Our target is a small DUF1127 domain-containing protein from Rhodobacterales. The site we are looking at is mostly helical, with a short connecting loop, and it mixes charged side chains with hydrophobic ones.

Here is the target sequence: MACATNIHSPQARAADRLAAWWDTLQEAINRRLMMRRTVRELNQLSDRELSDLGIARYEIRRIAWHAAYGK

And here is our starting binder, an antibody Fv: VH: QVQLQQSGAELVKPGASVKLSCTPSGFDITKHGIQWVKQRPEQGLEWIGRIVPRYDYTKYDPKFQGKATITADTSSNTAYLQLSSLTSEDTAVYYCASQLRDEETDEIKVYWGQGTTVTVSS VL: DIEMTQSPSSLGVSVGEKVTMSCKSSQNLFDSSLNKNMLAWYQQKPGQSPKLLIYWASTRASGVPDRFTGTGSGTDFTLTISSVKAEDLAVYYCQQSLNGTVTFGAGTKLELK

The two are predicted to dock like this:
Amino acid sequence: MACATNIHSPQARAADRLAAWWDTLQEAINRRLMMRRTVRELNQLSDRELSDLGIARYEIRRIAWHAAYGK
Amino acid sequence: QVQLQQSGAELVKPGASVKLSCTPSGFDITKHGIQWVKQRPEQGLEWIGRIVPRYDYTKYDPKFQGKATITADTSSNTAYLQLSSLTSEDTAVYYCASQLRDEETDEIKVYWGQGTTVTVSS
Amino acid sequence: DIEMTQSPSSLGVSVGEKVTMSCKSSQNLFDSSLNKNMLAWYQQKPGQSPKLLIYWASTRASGVPDRFTGTGSGTDFTLTISSVKAEDLAVYYCQQSLNGTVTFGAGTKLELK
């Protein structure tokens, strides 16, 4: 606990909401970047490599979405 | 030598859950998909779904959505099938399977586990 | 959803006979990316796991005798055993794997008379 002041003050609550908003935004950006990296990786795989993974080439975007967002 | 070793037989009560395991030897599950297949007594084969452990990606037959959960633990080289809210319709042999494609000959080989019998009895 | 229909459901044969069994899919199984029909045939003997016989409609898996022949394309597929042996008594399943989904046919049971 770095500071004993005004944990319930309007300024402290506003700062907490801004920090939470930034964390949410940063997480969204990171998931989008992860999705894009996964698409790039999968598109570079040969048909043999995709077959070994059990993946059809048309599934690539769906798999990347799932890896990034858990759906 | 490639083998898929499955966990032992399960006798469970209706409404419970069970978690089955499938551990390949001779290959790394991060490079291959693992399939799960159900076969009720004297019945045909039903595909449950597939996991691609490298991407933690699963795809299920719609019939098994909500019934089955497929997971993998890459550090133990093991895939899992969890079945929830068990009923007598879940009494079956459950197989895992994986397709491997030979690097030199380009031949497809499919390896199956020995099967795990789940018996749901009241 | 791709439906797979196998016929007949059972078939009585004598050793040495030629046997033909059918598998029809509700959709064309041709994958233009792989340039292959995504149809496989499996053999399952009592008390055993299934064994791959044929993949890509007509390619024999390693170690499968040449008396087993897969033919067909699109929606209509046939497995032929040119001269049945006693060891061929099993249930035969066709399987589609188009679009990352898998569907098995109901099977054709091969029995000796």

Residues are numbered sequentially along each chain, rather than by an antibody scheme. Every structure and binding outcome here is computed, not measured. Each variant is made from the best design so far, which we call the template, and is compared with it. We begin without a reliable picture of how the binder sits on the target.

## Heavy Lys31Arg

Heavy Lys31Arg is predicted to be an affinity-neutral change. This CDR-H1 position keeps its positive charge, and the arginine only grazes target Asp52 and Leu53, which presumably adds little. We keep the starting design.

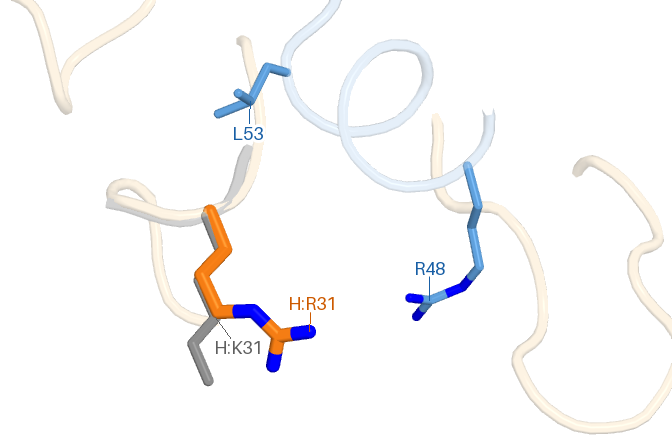
Heavy Lys31Arg is shown with the old side chain in gray, the new one in orange, and target Arg48 and Leu53 in blue. Dashes in these pictures mark polar contacts in a single prediction; some don't hold up in repeat predictions, and the text doesn't count them.

## Heavy Glu103Trp

Predicted binding after heavy Glu103Trp is about the same. We trade an acid in CDR-H3 for a large aromatic ring, but the binder's placement remains too uncertain for us to read contacts.

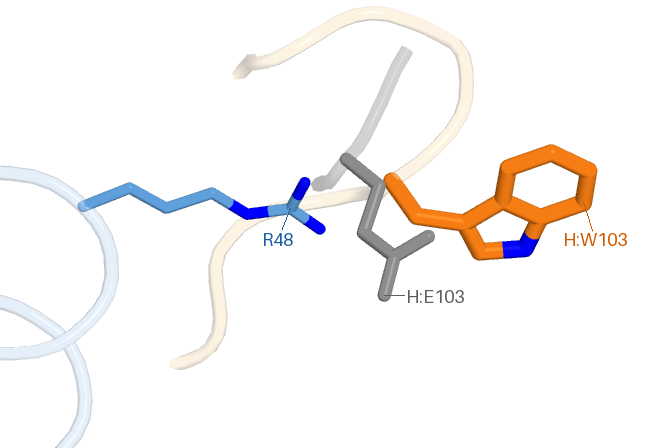
Here is heavy Glu103Trp, with target Arg48.

## Heavy Glu103Phe

As for heavy Glu103Phe, the binder is expected to bind about as well as before. The smaller ring also leaves the complex unsettled, so neither aromatic is carried forward.

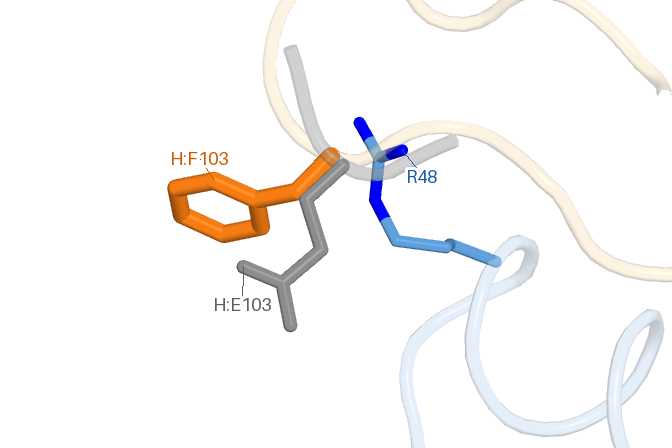
This view shows heavy Glu103Phe and target Arg48.

## Heavy Tyr57Phe

The change is heavy Tyr57Phe, and the prediction is a large improvement over the template. The binder now has a defined position, with this CDR-H2 ring resting against target Ile55 in the loop and Ile63 in the following helix. Only a hydroxyl has gone, so we can infer that this hydrophobic patch prefers a ring without that polar tip. This becomes our template.

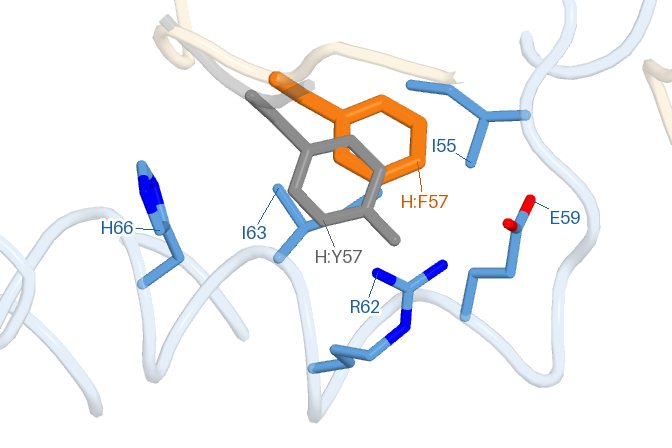
We see heavy Tyr57Phe with target Ile55, Glu59, Arg62, Ile63 and His66.

## Heavy Arg50Tyr/Arg101Asn

In the modelled complex, heavy Arg50Tyr/Arg101Asn is a strongly affinity-reducing variant. In CDR-H2, the tyrosine keeps the arginine's hydrogen bond to the backbone of target Gly54. In CDR-H3, the asparagine replaces a salt bridge to target Asp52 with a hydrogen bond. Heavy Phe57 also loses contact with target Ile55. Two positive charges disappear together, and we cannot assign the loss to either change.

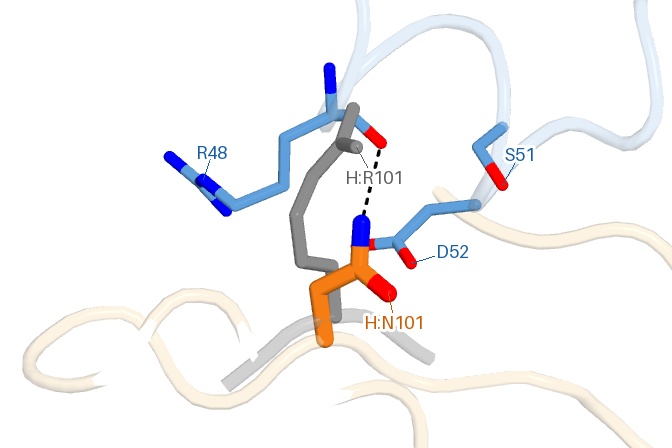
Heavy Arg101Asn appears with target Arg48, Ser51 and Asp52, with the old binder superimposed on the new pose.

## Heavy Arg101Tyr

Binding after heavy Arg101Tyr is predicted to be weaker. The arginine lies against target Arg48, despite their like charges, and forms a salt bridge with target Asp52. Tyrosine touches both and hydrogen-bonds to Asp52 through its backbone, but offers no charge. Meanwhile, heavy Glu103 comes close to target Glu49, so a poorer charge balance around CDR-H3 may be the cost.

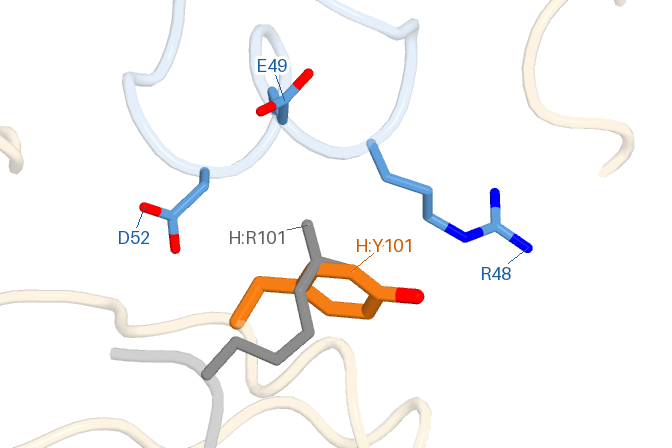
Here is heavy Arg101Tyr, with target Arg48, Glu49 and Asp52.

## Heavy His32Tyr

With heavy His32Tyr, the binder ends up binding better in the prediction. Both rings merely brush target Leu53, so the direct contact from CDR-H1 doesn't explain it. Over in CDR-H3, the backbone of heavy Asp106 gains a hydrogen bond to target Arg48, while heavy Arg101 gives up its salt bridge to target Asp52. The benefit may be indirect, and that bridge appears dispensable. We carry heavy Tyr32 forward alongside Phe57.

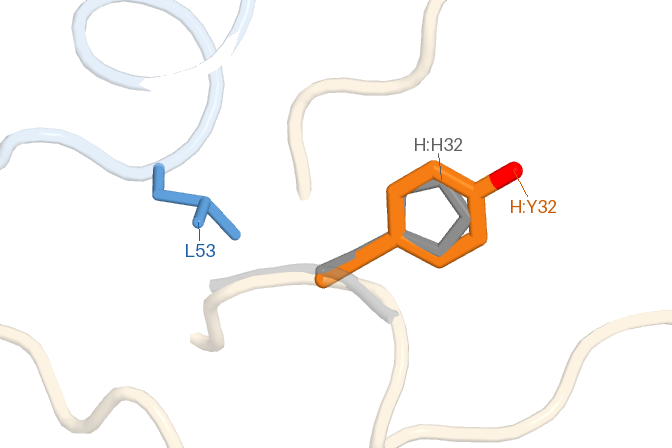
This view shows heavy His32Tyr and target Leu53.

## Heavy Phe57Trp

For heavy Phe57Trp, computed binding is essentially unchanged from the template. Phenylalanine contacts target Ile55, Glu59 and Ile63, whereas the larger indole lies along target Arg62, Ile63 and His66. Heavy Arg101 also regains its salt bridge to target Asp52. It looks like an even exchange, and the template keeps phenylalanine.

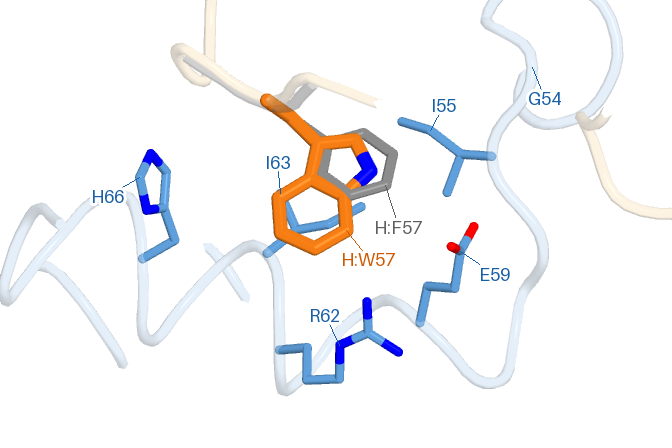
We see heavy Phe57Trp with target Ile55, Glu59, Arg62, Ile63 and His66.

## Heavy Arg50Lys

Heavy Arg50Lys is predicted to reduce affinity sharply. Lysine still hydrogen-bonds to the backbone of target Gly54 and even adds a salt bridge to target Glu59, but the packing against the glycine is gone and the binder shifts. Some contacts form, including a hydrogen bond from the light Asn99 backbone to target Tyr58. Others break: heavy Tyr55 loses its packing with target Glu41, heavy Phe57 leaves target Ile55, and heavy Lys59 loses its hydrogen bond to target Gly54. Arginine's flat guanidinium probably seats the binder on this loop in a way that charge alone cannot.

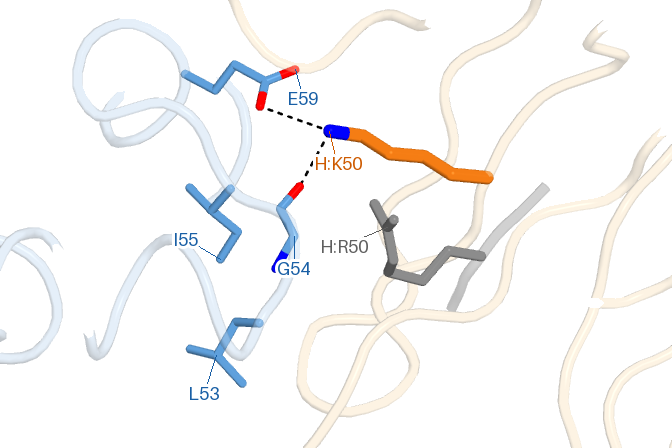
Heavy Arg50Lys appears with target Leu53, Gly54, Ile55 and Glu59.

## Heavy Phe57Tyr/Gln99Glu

After heavy Phe57Tyr/Gln99Glu, modelled binding is weaker. The tyrosine stays against target Ile55 and Ile63 and hydrogen-bonds to target Glu59. In CDR-H3, the glutamine's hydrogen bond to target Asp52 gives way to one acid facing another. Heavy Lys59 also loses its bond to target Gly54. Repulsion is a plausible cause, but the restored hydroxyl may contribute too.

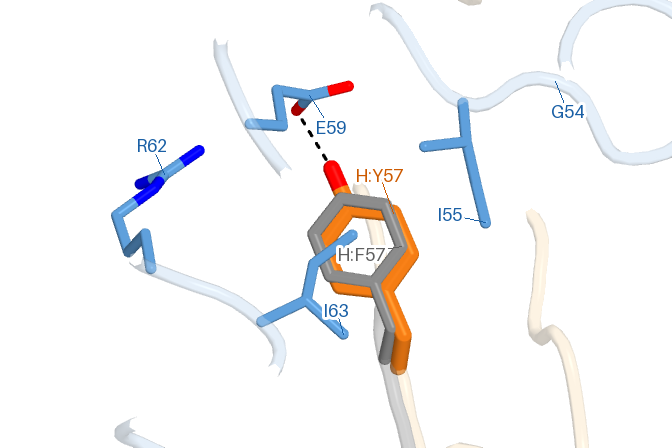
Here is heavy Phe57Tyr, with target Gly54, Ile55, Glu59, Arg62 and Ile63.

## Heavy Gln99Glu/light Met38Leu

As for heavy Gln99Glu/light Met38Leu, the binder is expected to bind worse. Glutamate again puts a negative charge beside target Asp52, and in CDR-L1 the leucine loses methionine's faint contact with target Ser51. The salt bridge from heavy Arg101 to target Asp52 returns without rescuing the variant. Both glutamate variants point toward repulsion, though neither isolates that change.

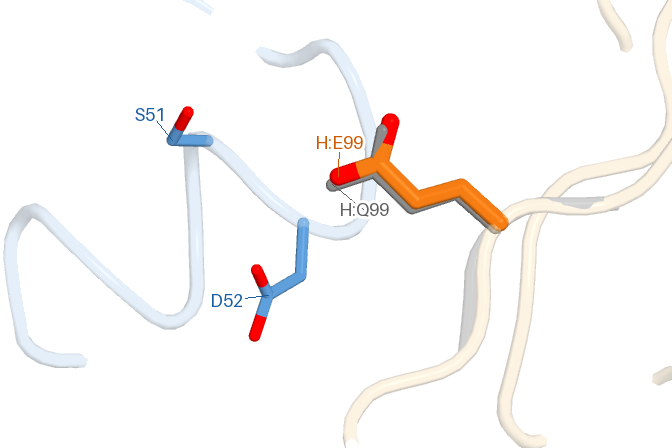
This view shows heavy Gln99Glu with target Ser51 and Asp52.

## Heavy Tyr32Arg/Asp56Gly

The variant is heavy Tyr32Arg/Asp56Gly, and predicted binding falls far below the template's. The arginine only skims target Asp52 and Leu53, while the glycine in CDR-H2 loses the hydrogen bond that the aspartate's backbone makes to target His66. Contacts with target Glu41, Gly54 and Arg48 are lost elsewhere too. Glycine's flexibility may loosen the loop, but the helpful heavy Tyr32 leaves at the same time.

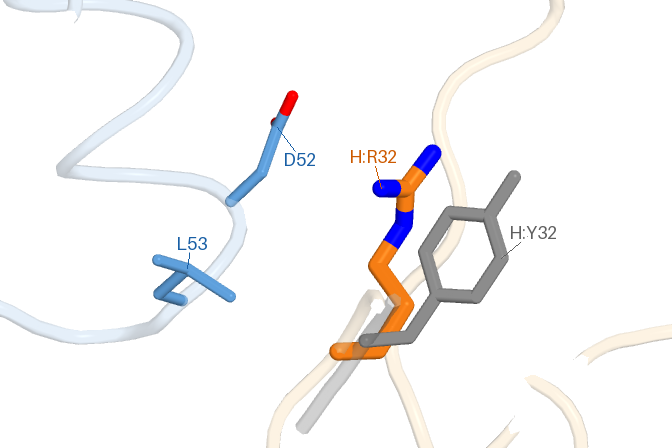
We see heavy Tyr32Arg with target Asp52 and Leu53.

## Heavy Phe57Tyr/light Leu34Lys

In the computed complex, heavy Phe57Tyr/light Leu34Lys is a strongly affinity-reducing pair. The CDR-L1 leucine nestles against target Asp47, Arg48 and Ser51, whereas lysine finds no lasting contact, perhaps repelled by that arginine. The binder shifts, with heavy Tyr57 lying along target Arg62, Ile63 and His66. New backbone hydrogen bonds reach target Asp52, but existing bonds to target Arg48, Asp52 and Gly54 break. Either change could contribute.

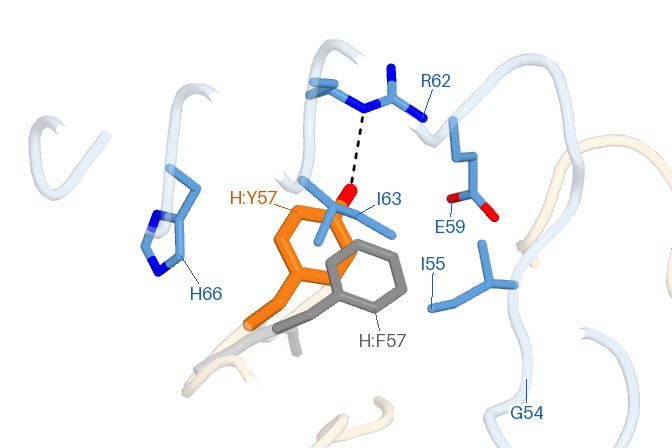
Heavy Phe57Tyr appears with target Gly54, Ile55, Glu59, Arg62, Ile63 and His66.

## Heavy Phe57Tyr/Asp106Gly

Predicted binding after heavy Phe57Tyr/Asp106Gly is weaker. The tyrosine adds hydrogen bonds to target Glu59 and Arg62, although heavy Lys59 again lets go of the target Gly54 backbone. In CDR-H3, the aspartate holds target Arg48 by a salt bridge and a backbone hydrogen bond, and glycine hardly reaches it. Losing that charge pair probably matters, though we can't separate the two changes.

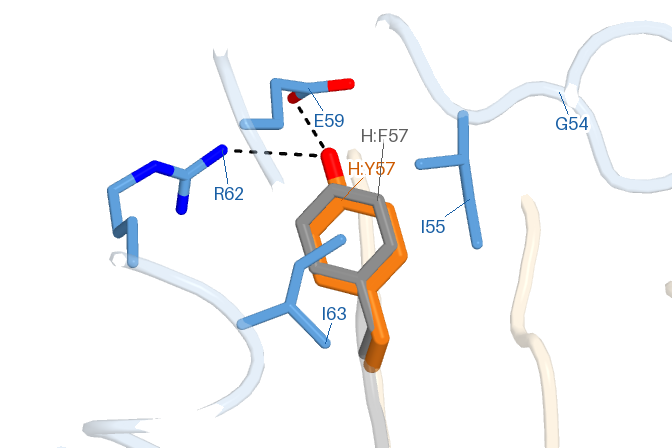
Here is heavy Phe57Tyr, with target Gly54, Ile55, Glu59, Arg62 and Ile63.

## Heavy Phe57Trp/Lys109Leu

With heavy Phe57Trp/Lys109Leu, the binder is predicted to bind better. The indole again trades target Ile55 and Glu59 for Arg62 and His66 while keeping Ile63. At heavy position 109, in CDR-H3, neither side chain makes a consistent target contact. Since tryptophan alone is neutral on this same template, the leucine appears to make the difference, by itself or together with the tryptophan. The contacts don't tell us how. Both changes enter the template.

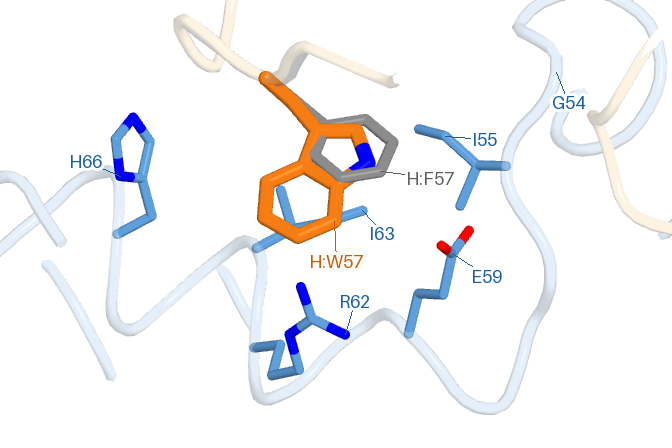
This view shows heavy Phe57Trp with target Ile55, Glu59, Arg62, Ile63 and His66.

## Heavy Val52Tyr/Arg101Val

For heavy Val52Tyr/Arg101Val, the prediction is much weaker binding than the template's. The binder can no longer be placed with confidence. In the template, the CDR-H2 valine fits against target Leu53 and Ile55, and heavy Arg101 lies along target Arg48. Tyrosine may be too bulky for the first spot, or valine too short for the second.

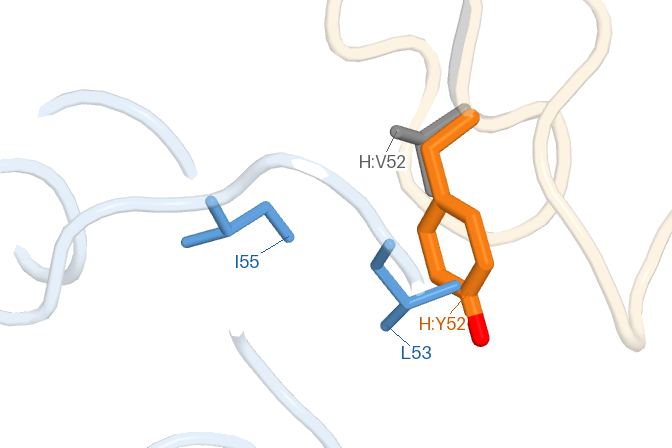
Heavy Val52Tyr appears with target Leu53 and Ile55, with the variant superimposed on the template's pose.

## Heavy Tyr55Arg

Heavy Tyr55Arg is predicted to be a strongly affinity-reducing change. This CDR-H2 tyrosine touches target Thr38, Glu41, Leu42 and Ile63, and hydrogen-bonds to that glutamate. Arginine could in principle pair with the acid, yet no dependable arrangement of the complex emerges. The partly hydrophobic surface seems to need the ring more than a charge.

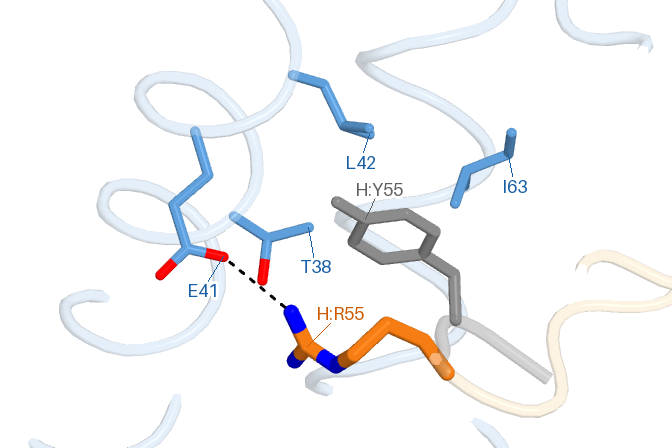
We see heavy Tyr55Arg with target Thr38, Glu41, Leu42 and Ile63.

## The design and its interface

Our best design carries heavy His32Tyr/Tyr57Trp/Lys109Leu, with the light chain unchanged. It is predicted to bind far better than the start, through a confidently modelled interface.

Here is its sequence: VH: QVQLQQSGAELVKPGASVKLSCTPSGFDITKYGIQWVKQRPEQGLEWIGRIVPRYDWTKYDPKFQGKATITADTSSNTAYLQLSSLTSEDTAVYYCASQLRDEETDEILVYWGQGTTVTVSS VL: DIEMTQSPSSLGVSVGEKVTMSCKSSQNLFDSSLNKNMLAWYQQKPGQSPKLLIYWASTRASGVPDRFTGTGSGTDFTLTISSVKAEDLAVYYCQQSLNGTVTFGAGTKLELK

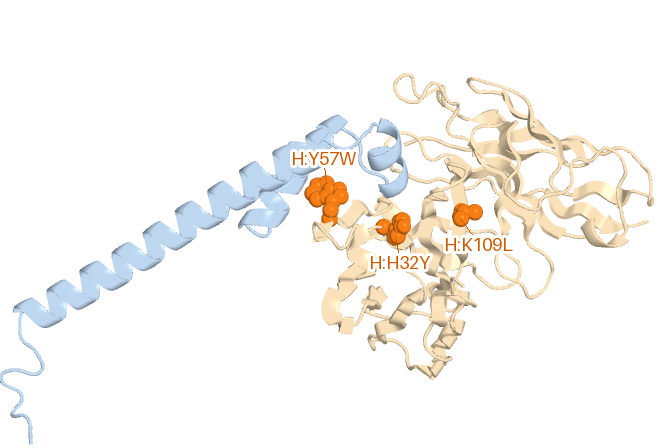
The whole complex shows the target in pale blue, the binder in pale orange, and the side chains that differ from the start as orange spheres.

So what does this target want? The predictions favor an interface centered on CDR-H2. That means tyrosine at heavy 55 against target Leu42 and Ile63, a compact valine at heavy 52 against target Leu53 and Ile55, and phenylalanine or tryptophan at heavy 57 over target Ile63. Heavy Arg50 and Lys59 hydrogen-bond to the target Gly54 backbone. Around them, heavy Arg54 and Lys59 pair with target Glu41 and Glu59, and the heavy Asp56 backbone meets target His66.

On the helix before the target's loop, the predictions favor an acid at heavy 106 for target Arg48, a neutral amide at heavy 99 for target Asp52, and arginine at heavy 101. Light Ser33, Leu34 and Trp56 supply the packing there. Tyrosine at heavy 32 and leucine at heavy 109, the latter seen only with heavy Trp57, are favored despite little or no target contact.

The clearest things to avoid, according to the predictions, are lysine at heavy 50, arginine at heavy 55, and tyrosine at heavy 57 or 101. The paired changes argue more tentatively against bulk at heavy 52, an acid at heavy 99, glycine at heavy 56 or 106, and lysine at light 34. Throughout, predicted binding seems to depend more on preserving the fit around the target's loop than on adding another salt bridge.